Biochemist: The target is a CdiI immunity protein domain-containing protein from Pseudomonas: MKRKPEYFVLRSLLFLFDIDNTHDDAREKIIVSKDVNDKEELAELFDILMKPEFLSYSEREREWCIETLIYYLEIDDNFDAIFTKITTYFDDDVEDQRQFMQVLLECLARYQHEHLKDDKA

The starting binder is a nanobody, numbered sequentially along its chain: QLQLVESGGGLVQAGGSLRLSCTASGSSRIMGWFRQGPGKEREFVASIIGALSITWYVDSVKGRFTISRDNAKNTLYLQMNSLKSEDTAVYYCAANRRHNVTLYEHWGKGTRVTVSS

The predicted pose of the binder on its target:
């Protein structure tokens, strides 16, 4: 892989929840309906909103997202550089930023496995 | 060369439980379980990133199966509860030393699980 892990990759993933994104009343209602501090509700939020966006990426872009997440989690990053720069539609602040990113990684890895299966026509 | 040896397969009644083990000869970043049922292609079951204890599962086993790893022993486990006849398969341990979550470079020989009604 020629690409290196970069924070902008993770910020790009989270732009989906940023108030600067295009307005969509249905999307905003879904975001506020979930408790992002509950791992199961957070995963449900990702399944509804993140999964379609992630699967629209190229294979290399999906790999880059996942490898970037793994990298920053492995070096014990707390992700303050990301969460202080975005303003989200979340009803509550994210209390545990590493847990948020761990749930995201679990979801993206699962989507990647499911996508490869679905591409087999 | 990384060696993977599975154990713990056997015959079990529907609704029962089994625990599979996989001992690795060395460390790897990602380990997982795959299975191949009669007349079917090999399918993904569950994986874990050992350093982070981050896991993911195929939907059909979520809530019933639990993957875990003892990093000190280089041993991967799959706890299988509430077993169904459709879980009958040869279960394979797999490992990847790279960060790719879907490409597995090393495979065990498999352990057979038969779930009877």
């Amino acid at each position: 892989m020629k690409r290196k892990p970069e924070y902008f990759v993770l910020r790009s993933l989270l732009f989906l929840f940023d108030i600067d994104n295009t307005h969509d009343d249905a999307r905003e209602k879904i975001i506020v309906s979930k408790d992002v501090n509950d791992k199961e509700e957070l995963a449900e939020l990702f399944d509804i909103l993140m999964k379609p966006e992630f699967l629209s990426y190229s294979e290399r872009e999906r790999e880059w997202c996942i490898e970037t997440l793994i990298y920053y989690l492995e070096i014990d990053d707390n992700f303050d550089a990301i969460f202080t720069k975005i303003t989200t539609y979340f009803d509550d602040d994210v209390e545990d930023q590493r847990q948020f990113m761990q749930v995201l990684l679990e979801c993206l890895a699962r989507y990647q496995h499911e996508h490869l299966k679905d591409d087999k026509a | 060369q990384l060696q993977l040896v599975e154990s713990g397969g056997g015959l079990v009644q529907a609704g029962g439980s089994l625990r599979l083990s996989c001992t690795a000869s060395g460390s790897s970043r990602i380990m997982g379980w795959f299975r191949q049922g009669p007349g079917k292609e090999r399918e993904f079951v569950a994986s874990i990133i050992g350093a982070l204890s981050i896991t993911w599962y195929v939907d059909s086993v979520k809530g019933r199966f639990t993957i875990s790893r003892d990093n000190a022993k280089n041993t991967l486990y799959l706890q299988m509860n509430s077993l169904k006849s459709e879980d009958t398969a040869v279960y394979y341990c797999a490992a990847n030393r790279r960060h790719n979550v879907t490409l597995y470079e090393h495979w065990g020989k498999g352990t057979r699980v038969t779930v009877s009604s």

Structural biologist: Every structure here, and every gain, loss or lack of change, is computed rather than measured.

Biochemist: What does W56F in the nanobody do?

Structural biologist: Trp56 lies against Ala109, Arg110 and His113 on a target helix and hydrogen-bonds to that histidine. The substitution is predicted to impair binding, so the starting design remains the baseline. The variant has no reliable modelled pose, but phenylalanine is smaller and lacks the indole NH, so it probably gives up both packing and the hydrogen bond.

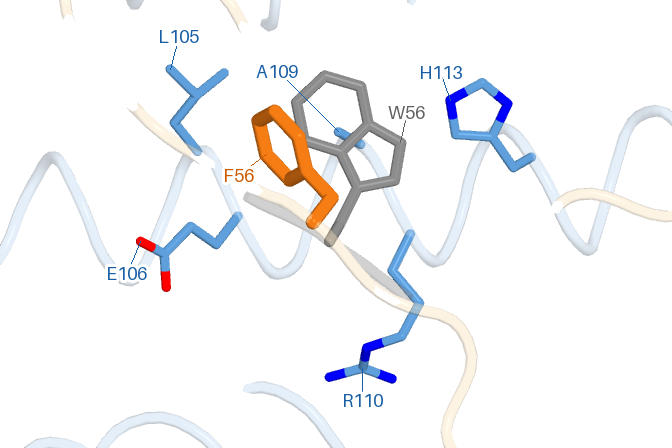
W56F is shown with the old side chain in gray, the new one in orange, and target residues including Ala109, Arg110 and His113 in blue. In every panel, a dashed line is a polar contact in that particular model; the text goes by what most predictions agree on, which may be fewer bonds.

Biochemist: What about W56Q together with Y104V?

Structural biologist: Besides Trp56, this replaces the binder's Tyr104, which only grazes target His113. The pair ranks lower than the baseline, and its position on the target is uncertain. Losing two aromatic rings near that histidine could be responsible, though the effects cannot be separated.

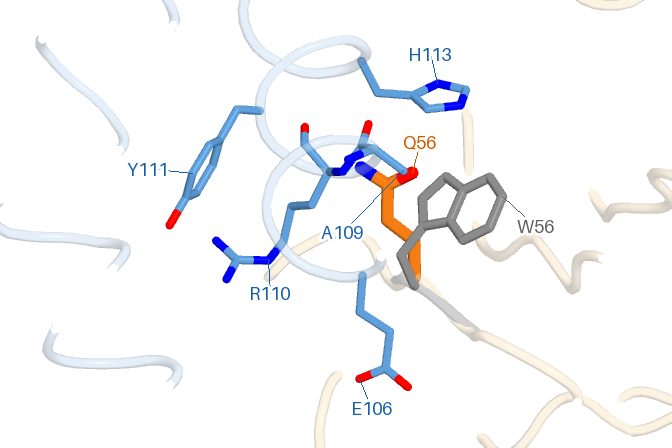
W56Q is laid onto the baseline's pose, near target Ala109, Arg110 and His113.

Biochemist: And W56Y alone?

Structural biologist: Exchanging the indole on target Ala109, Arg110 and His113 for a phenol is expected to hurt. The new contacts are unresolved. Tyrosine is aromatic and can donate a hydrogen bond, so the result suggests that tryptophan's particular size and donor geometry matter.

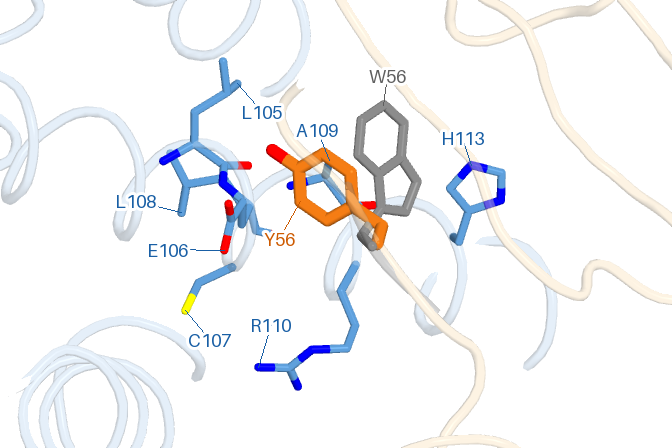
W56Y is overlaid on the baseline's pose, beside target Ala109, Arg110 and His113.

Biochemist: How does Y104E fare?

Structural biologist: Tyr104 has just that glancing contact with target His113, yet predicted affinity is lower with glutamate. No dependable pose emerges, and so light a contact hardly explains the result. The ring may support the nanobody's own loop, or a negative charge may be unwelcome near this glutamate-rich target surface.

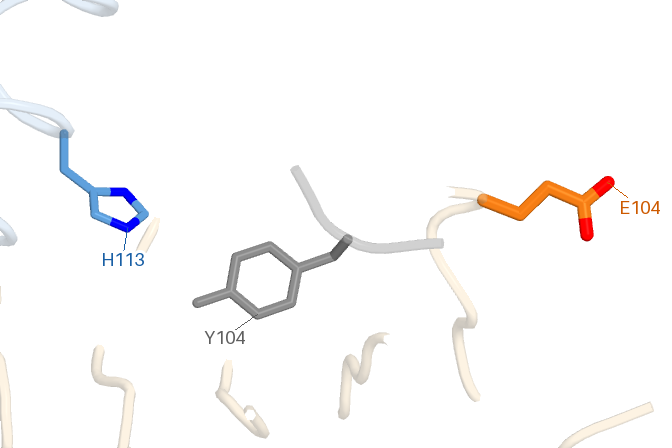
Y104E is placed on the baseline's pose, with target His113.

Biochemist: What happens with H99Q?

Structural biologist: His99, in the nanobody's third binding loop, touches target Glu67, Ile70 and Glu74, with a hydrogen bond to Glu74. This variant ranks lower and cannot be placed with confidence. Glutamine can also form hydrogen bonds, but its flexible chain may fit against the helix less well than a flat ring.

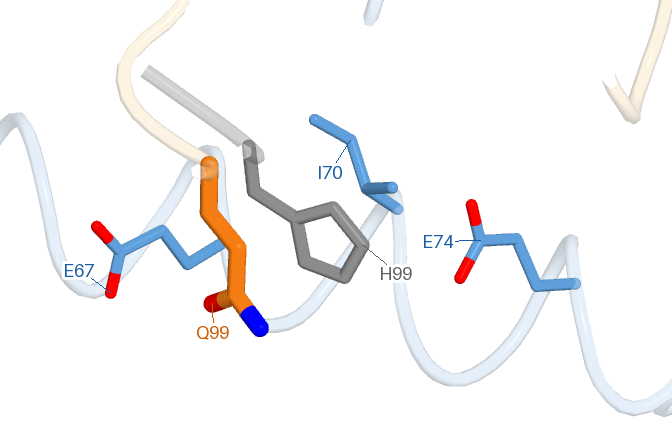
H99Q is shown with target Glu67, Ile70 and Glu74.

Biochemist: And T102W, further along that loop?

Structural biologist: Thr102 nestles against the target's Gln112, His113 and Leu116. Tryptophan here is predicted to impair binding. There is no trustworthy pose to inspect, but a bulky indole plausibly crowds a spot that accommodates a small side chain.

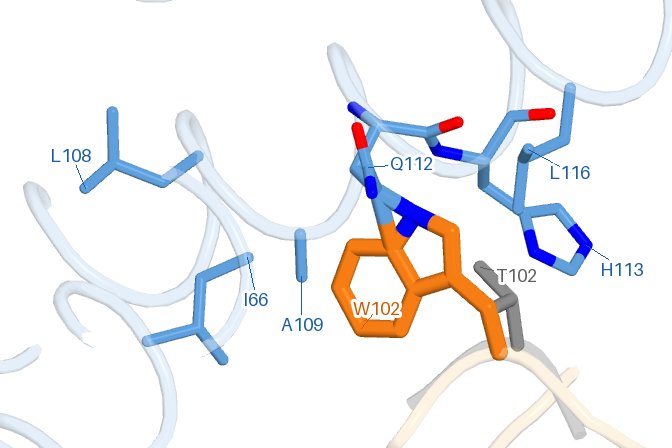
T102W appears with target residues including Gln112, His113 and Leu116.

Biochemist: What if W56N is combined with N100K?

Structural biologist: Trp56 covers the target helix around Ala109 and His113, while the binder's Asn100 hydrogen-bonds to target Glu63. Together the substitutions are expected to hurt, and the resulting geometry is unclear. Losing tryptophan could be enough, judging by its single substitutions, so this says little about the lysine.

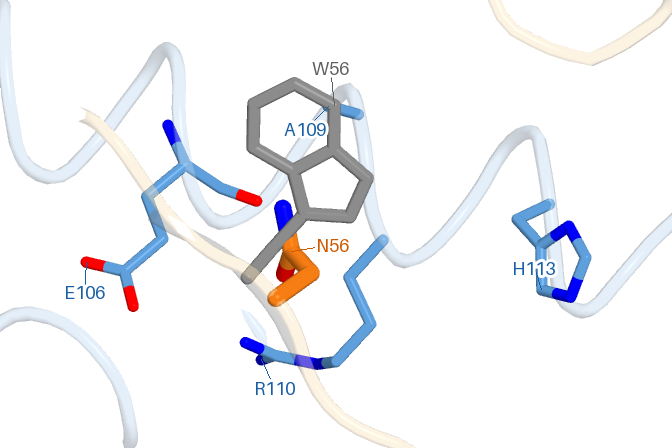
W56N is shown with target Glu106, Ala109, Arg110 and His113.

Biochemist: What does G50V do?

Structural biologist: The binder's Gly50 makes no consistent contact with the target. Valine is predicted to improve binding, and G50V joins the baseline. It makes no lasting contact either, so the interface offers no direct explanation. One possibility is that replacing a flexible glycine steadies the loop carrying the binder's Ile49 and Leu52.

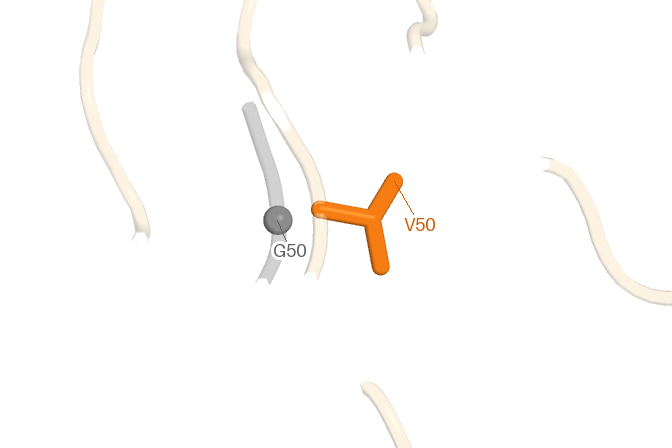
G50V is shown with no target residue close enough to be drawn.

Biochemist: How about I49N, next door?

Structural biologist: In the new baseline, Ile49 rests on target Ile70 and Leu105. Predicted affinity is far lower with asparagine. The model cannot settle on a pose, but the likely cost is putting a polar amide against two hydrophobic side chains that offer it no hydrogen bonds.

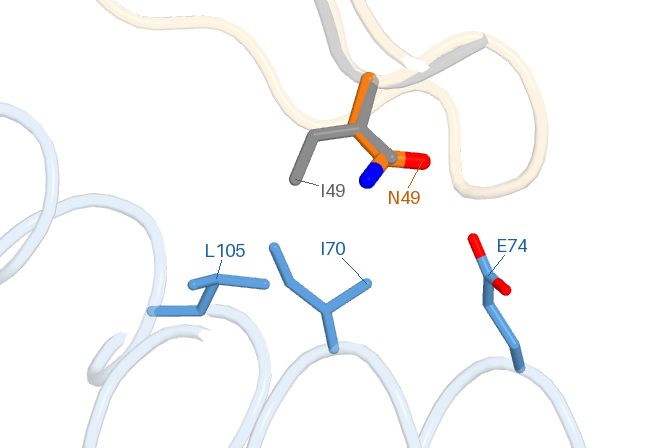
I49N is laid onto the baseline's pose, with target Ile70, Glu74 and Leu105.

Biochemist: And R29Y?

Structural biologist: The binder's Arg29 forms a salt bridge with target Glu74. The tyrosine variant ranks far lower, with no reliable placement. Tyrosine cannot supply the positive charge, which suggests that pairing with this acidic helix is important.

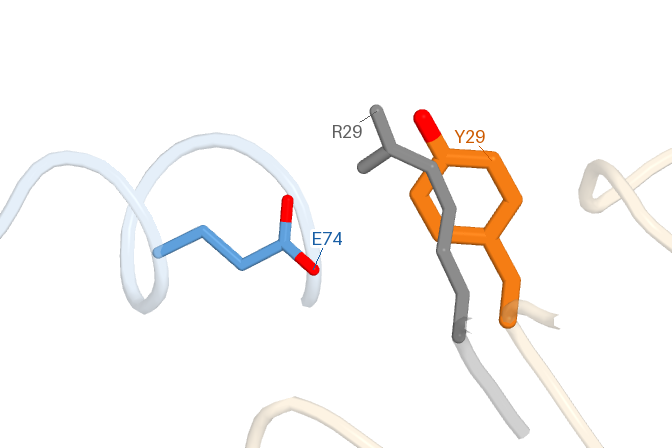
R29Y is shown beside target Glu74.

Biochemist: What comes of W56Y with H99V?

Structural biologist: In this baseline, Trp56 contacts target Ala109 and His113 and hydrogen-bonds to the latter, while His99 touches target Ile70 and hydrogen-bonds to Glu74. The combination is expected to hurt. Tyr56 still meets target Ala109 and His113, and Val99 lies against target Glu67 and Ile70, but both hydrogen bonds disappear. Their loss may contribute, although valine's share is unknown.

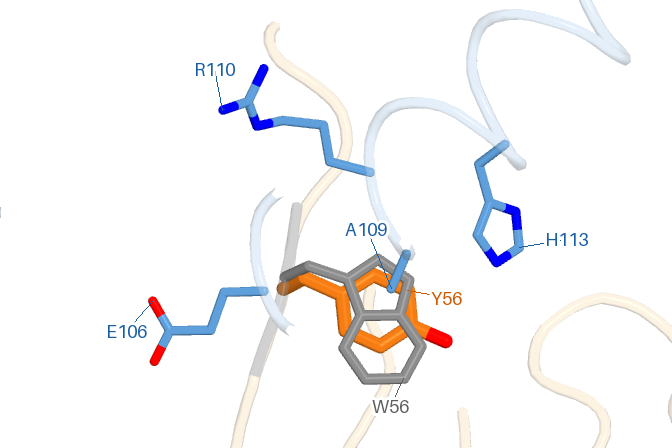
W56Y appears with target Glu106, Ala109, Arg110 and His113.

Biochemist: What about I49L?

Structural biologist: Ile49 sits against target Ile70 and Leu105. Leucine ranks higher, so the baseline now carries I49L and G50V. Leu49 keeps only the Ile70 contact. Elsewhere, binder Asp59 gains a salt bridge with target Arg110, and binder Trp56 trades packing against target His113 for Glu106 while keeping its hydrogen bond. Leucine preserves the hydrophobic character that asparagine lacks, and its different branching may let the nanobody settle more favorably.

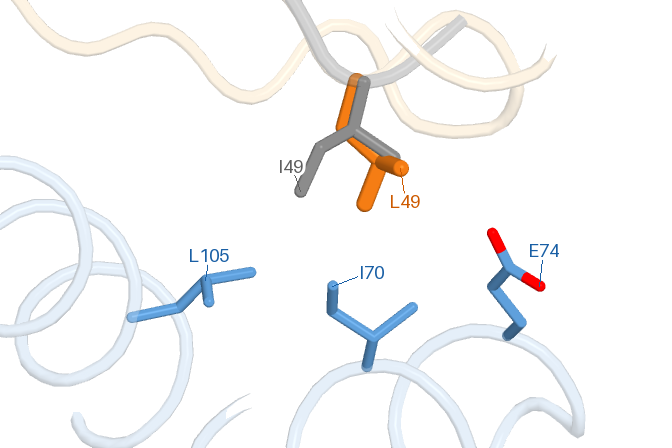
I49L is shown with target Ile70, Glu74 and Leu105.

Biochemist: How does V101F compare?

Structural biologist: Val101 touches target Ile66, Ala109 and Gln112 and has a backbone hydrogen bond with His113. Predicted affinity is about the same, and the baseline keeps valine. Phe101 reaches target Ile66, Ile70, Ala109 and His113, with a backbone hydrogen bond to Glu63. The binder's Trp56 and Val58 pick up packing against target His113 and Glu114, respectively. Meanwhile, binder Arg29 switches from target Glu74 to Glu67, and binder His99 loses target Ile70 and Glu74. The gains and losses seem to cancel.

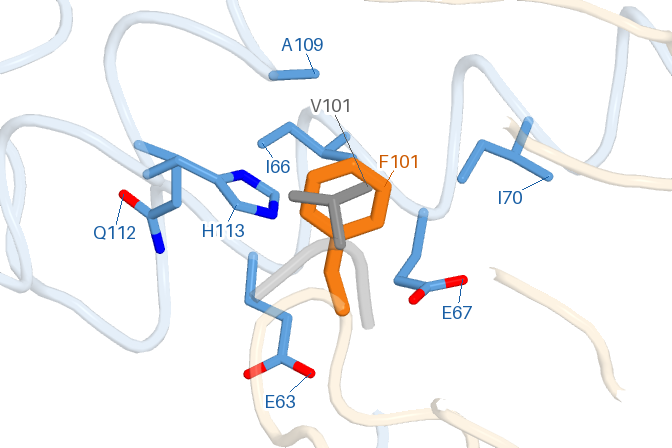
V101F appears among target residues including Glu63, Ile66, Ile70, Ala109 and His113.

Biochemist: What is the effect of L52A?

Structural biologist: Leu52 leans on the target's Leu73 and Glu74. Alanine is predicted to impair binding severely. Its contacts cannot be assigned with confidence, but a methyl group is probably too short to cover the surface that leucine buries.

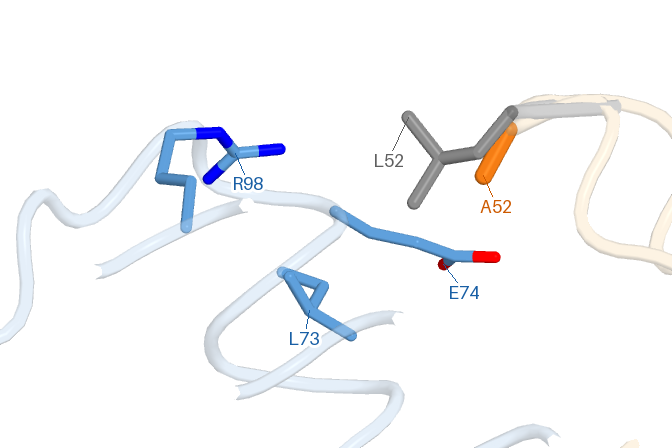
L52A is overlaid on the baseline's pose, with target Leu73, Glu74 and Arg98.

Biochemist: And T55I?

Structural biologist: Thr55 only brushes target Glu106. The variant ranks lower. Isoleucine brushes the same residue, so the contacts do not account for the difference.

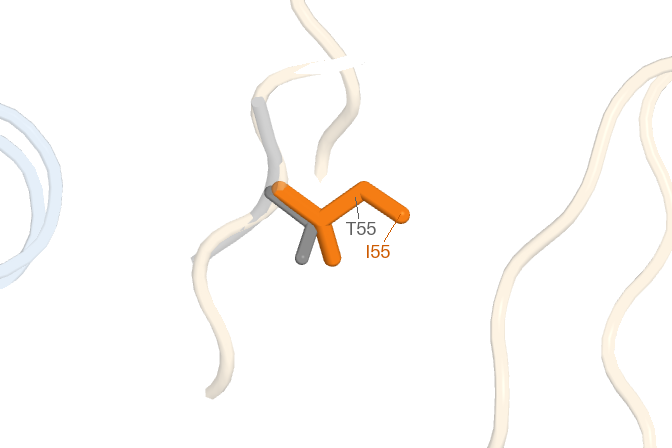
T55I is shown with no target residue near enough to be drawn.

Biochemist: What about L52A and W56Y together?

Structural biologist: Leu52 contacts target Leu73 and Glu74, and Trp56 now lies on target Glu106 and Ala109 while hydrogen-bonding to His113. Predicted affinity is far lower, and no convincing pose emerges. L52A alone carries a large predicted penalty and could explain this one, with no sign that tyrosine compensates.

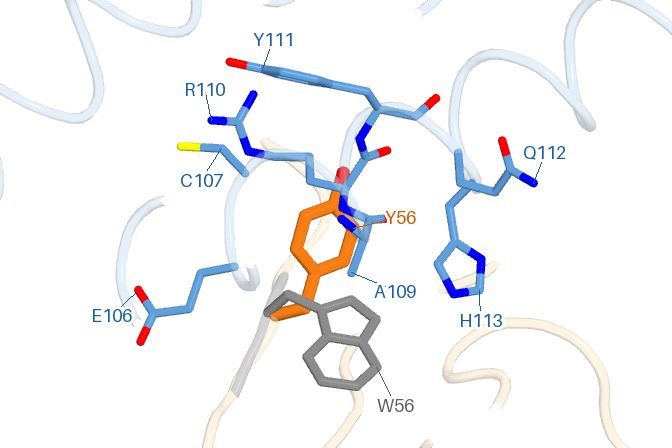
W56Y is placed on the baseline's pose, near target Glu106, Ala109 and His113.

Biochemist: What happens with R97T and T102S?

Structural biologist: The binder's Arg97 has no persistent target contact, while Thr102 touches target Gln112, His113 and Leu116. The pair is expected to help greatly, and both substitutions enter the baseline. Thr97 also lacks a steady contact, and Ser102 retains only Leu116. Binder Trp56 gains packing against target Arg110 and His113, binder Arg29 moves its salt bridge from target Glu74 to Glu67, and binder His99 lets go of target Ile70 and Glu74. The smaller side chains may allow the third loop to reseat, but neither substitution can be credited alone.

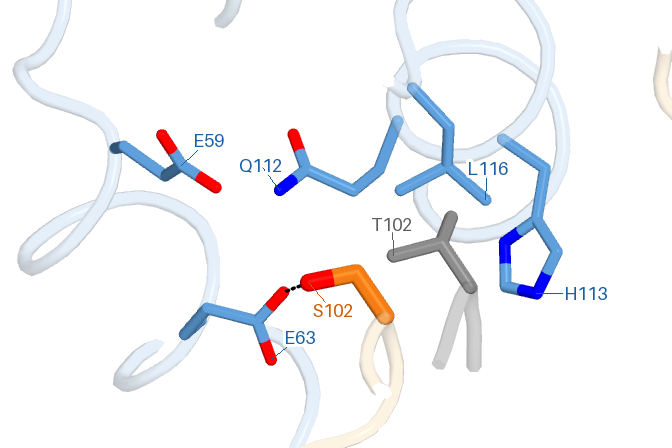
T102S is shown with target residues including Gln112, His113 and Leu116.

Biochemist: Which design ranks highest overall?

Structural biologist: The one carrying I49L, G50V, R97T and T102S, which ranks far higher than the start and has a confidently predicted interface: QLQLVESGGGLVQAGGSLRLSCTASGSSRIMGWFRQGPGKEREFVASILVALSITWYVDSVKGRFTISRDNAKNTLYLQMNSLKSEDTAVYYCAANTRHNVSLYEHWGKGTRVTVSS

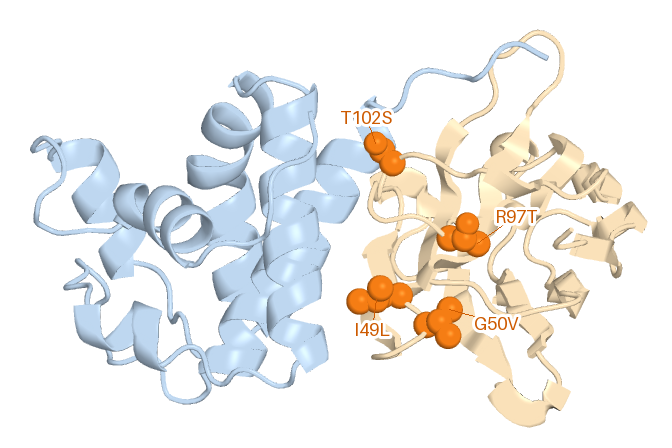
The whole final complex is shown with the target in pale blue, the binder in pale orange, and side chains that differ from the start as orange spheres.

Biochemist: So what does this target want from a binder?

Structural biologist: The predictions favor hydrophobic cover across its helices, with a positive charge beside its glutamates. The binder's Leu49 covers target Ile70, and its Leu52 covers target Leu73 and Glu74. Binder Trp56 spans target Glu106, Ala109, Arg110 and His113, hydrogen-bonding to that histidine, which also meets the binder's Phe44 and Tyr104. Binder Ile54 adds packing around target Leu105, though no variant probes it. Binder Arg29 supplies the charge, pairing with target Glu67 or Glu74 depending on the pose.

Elsewhere in the nanobody, the predictions favor valine at 50, threonine at 55, and threonine at 97 together with serine at 102. Position 101 accepts valine or phenylalanine. Histidine is preferred to glutamine at 99 in the starting design, although its contacts later shift. Above all, the predictions argue against a polar residue at 49, a short one at 52 and losing the charge at 29. They also disfavor smaller replacements for Trp56, a bulky ring at 102 and an acidic side chain at 104.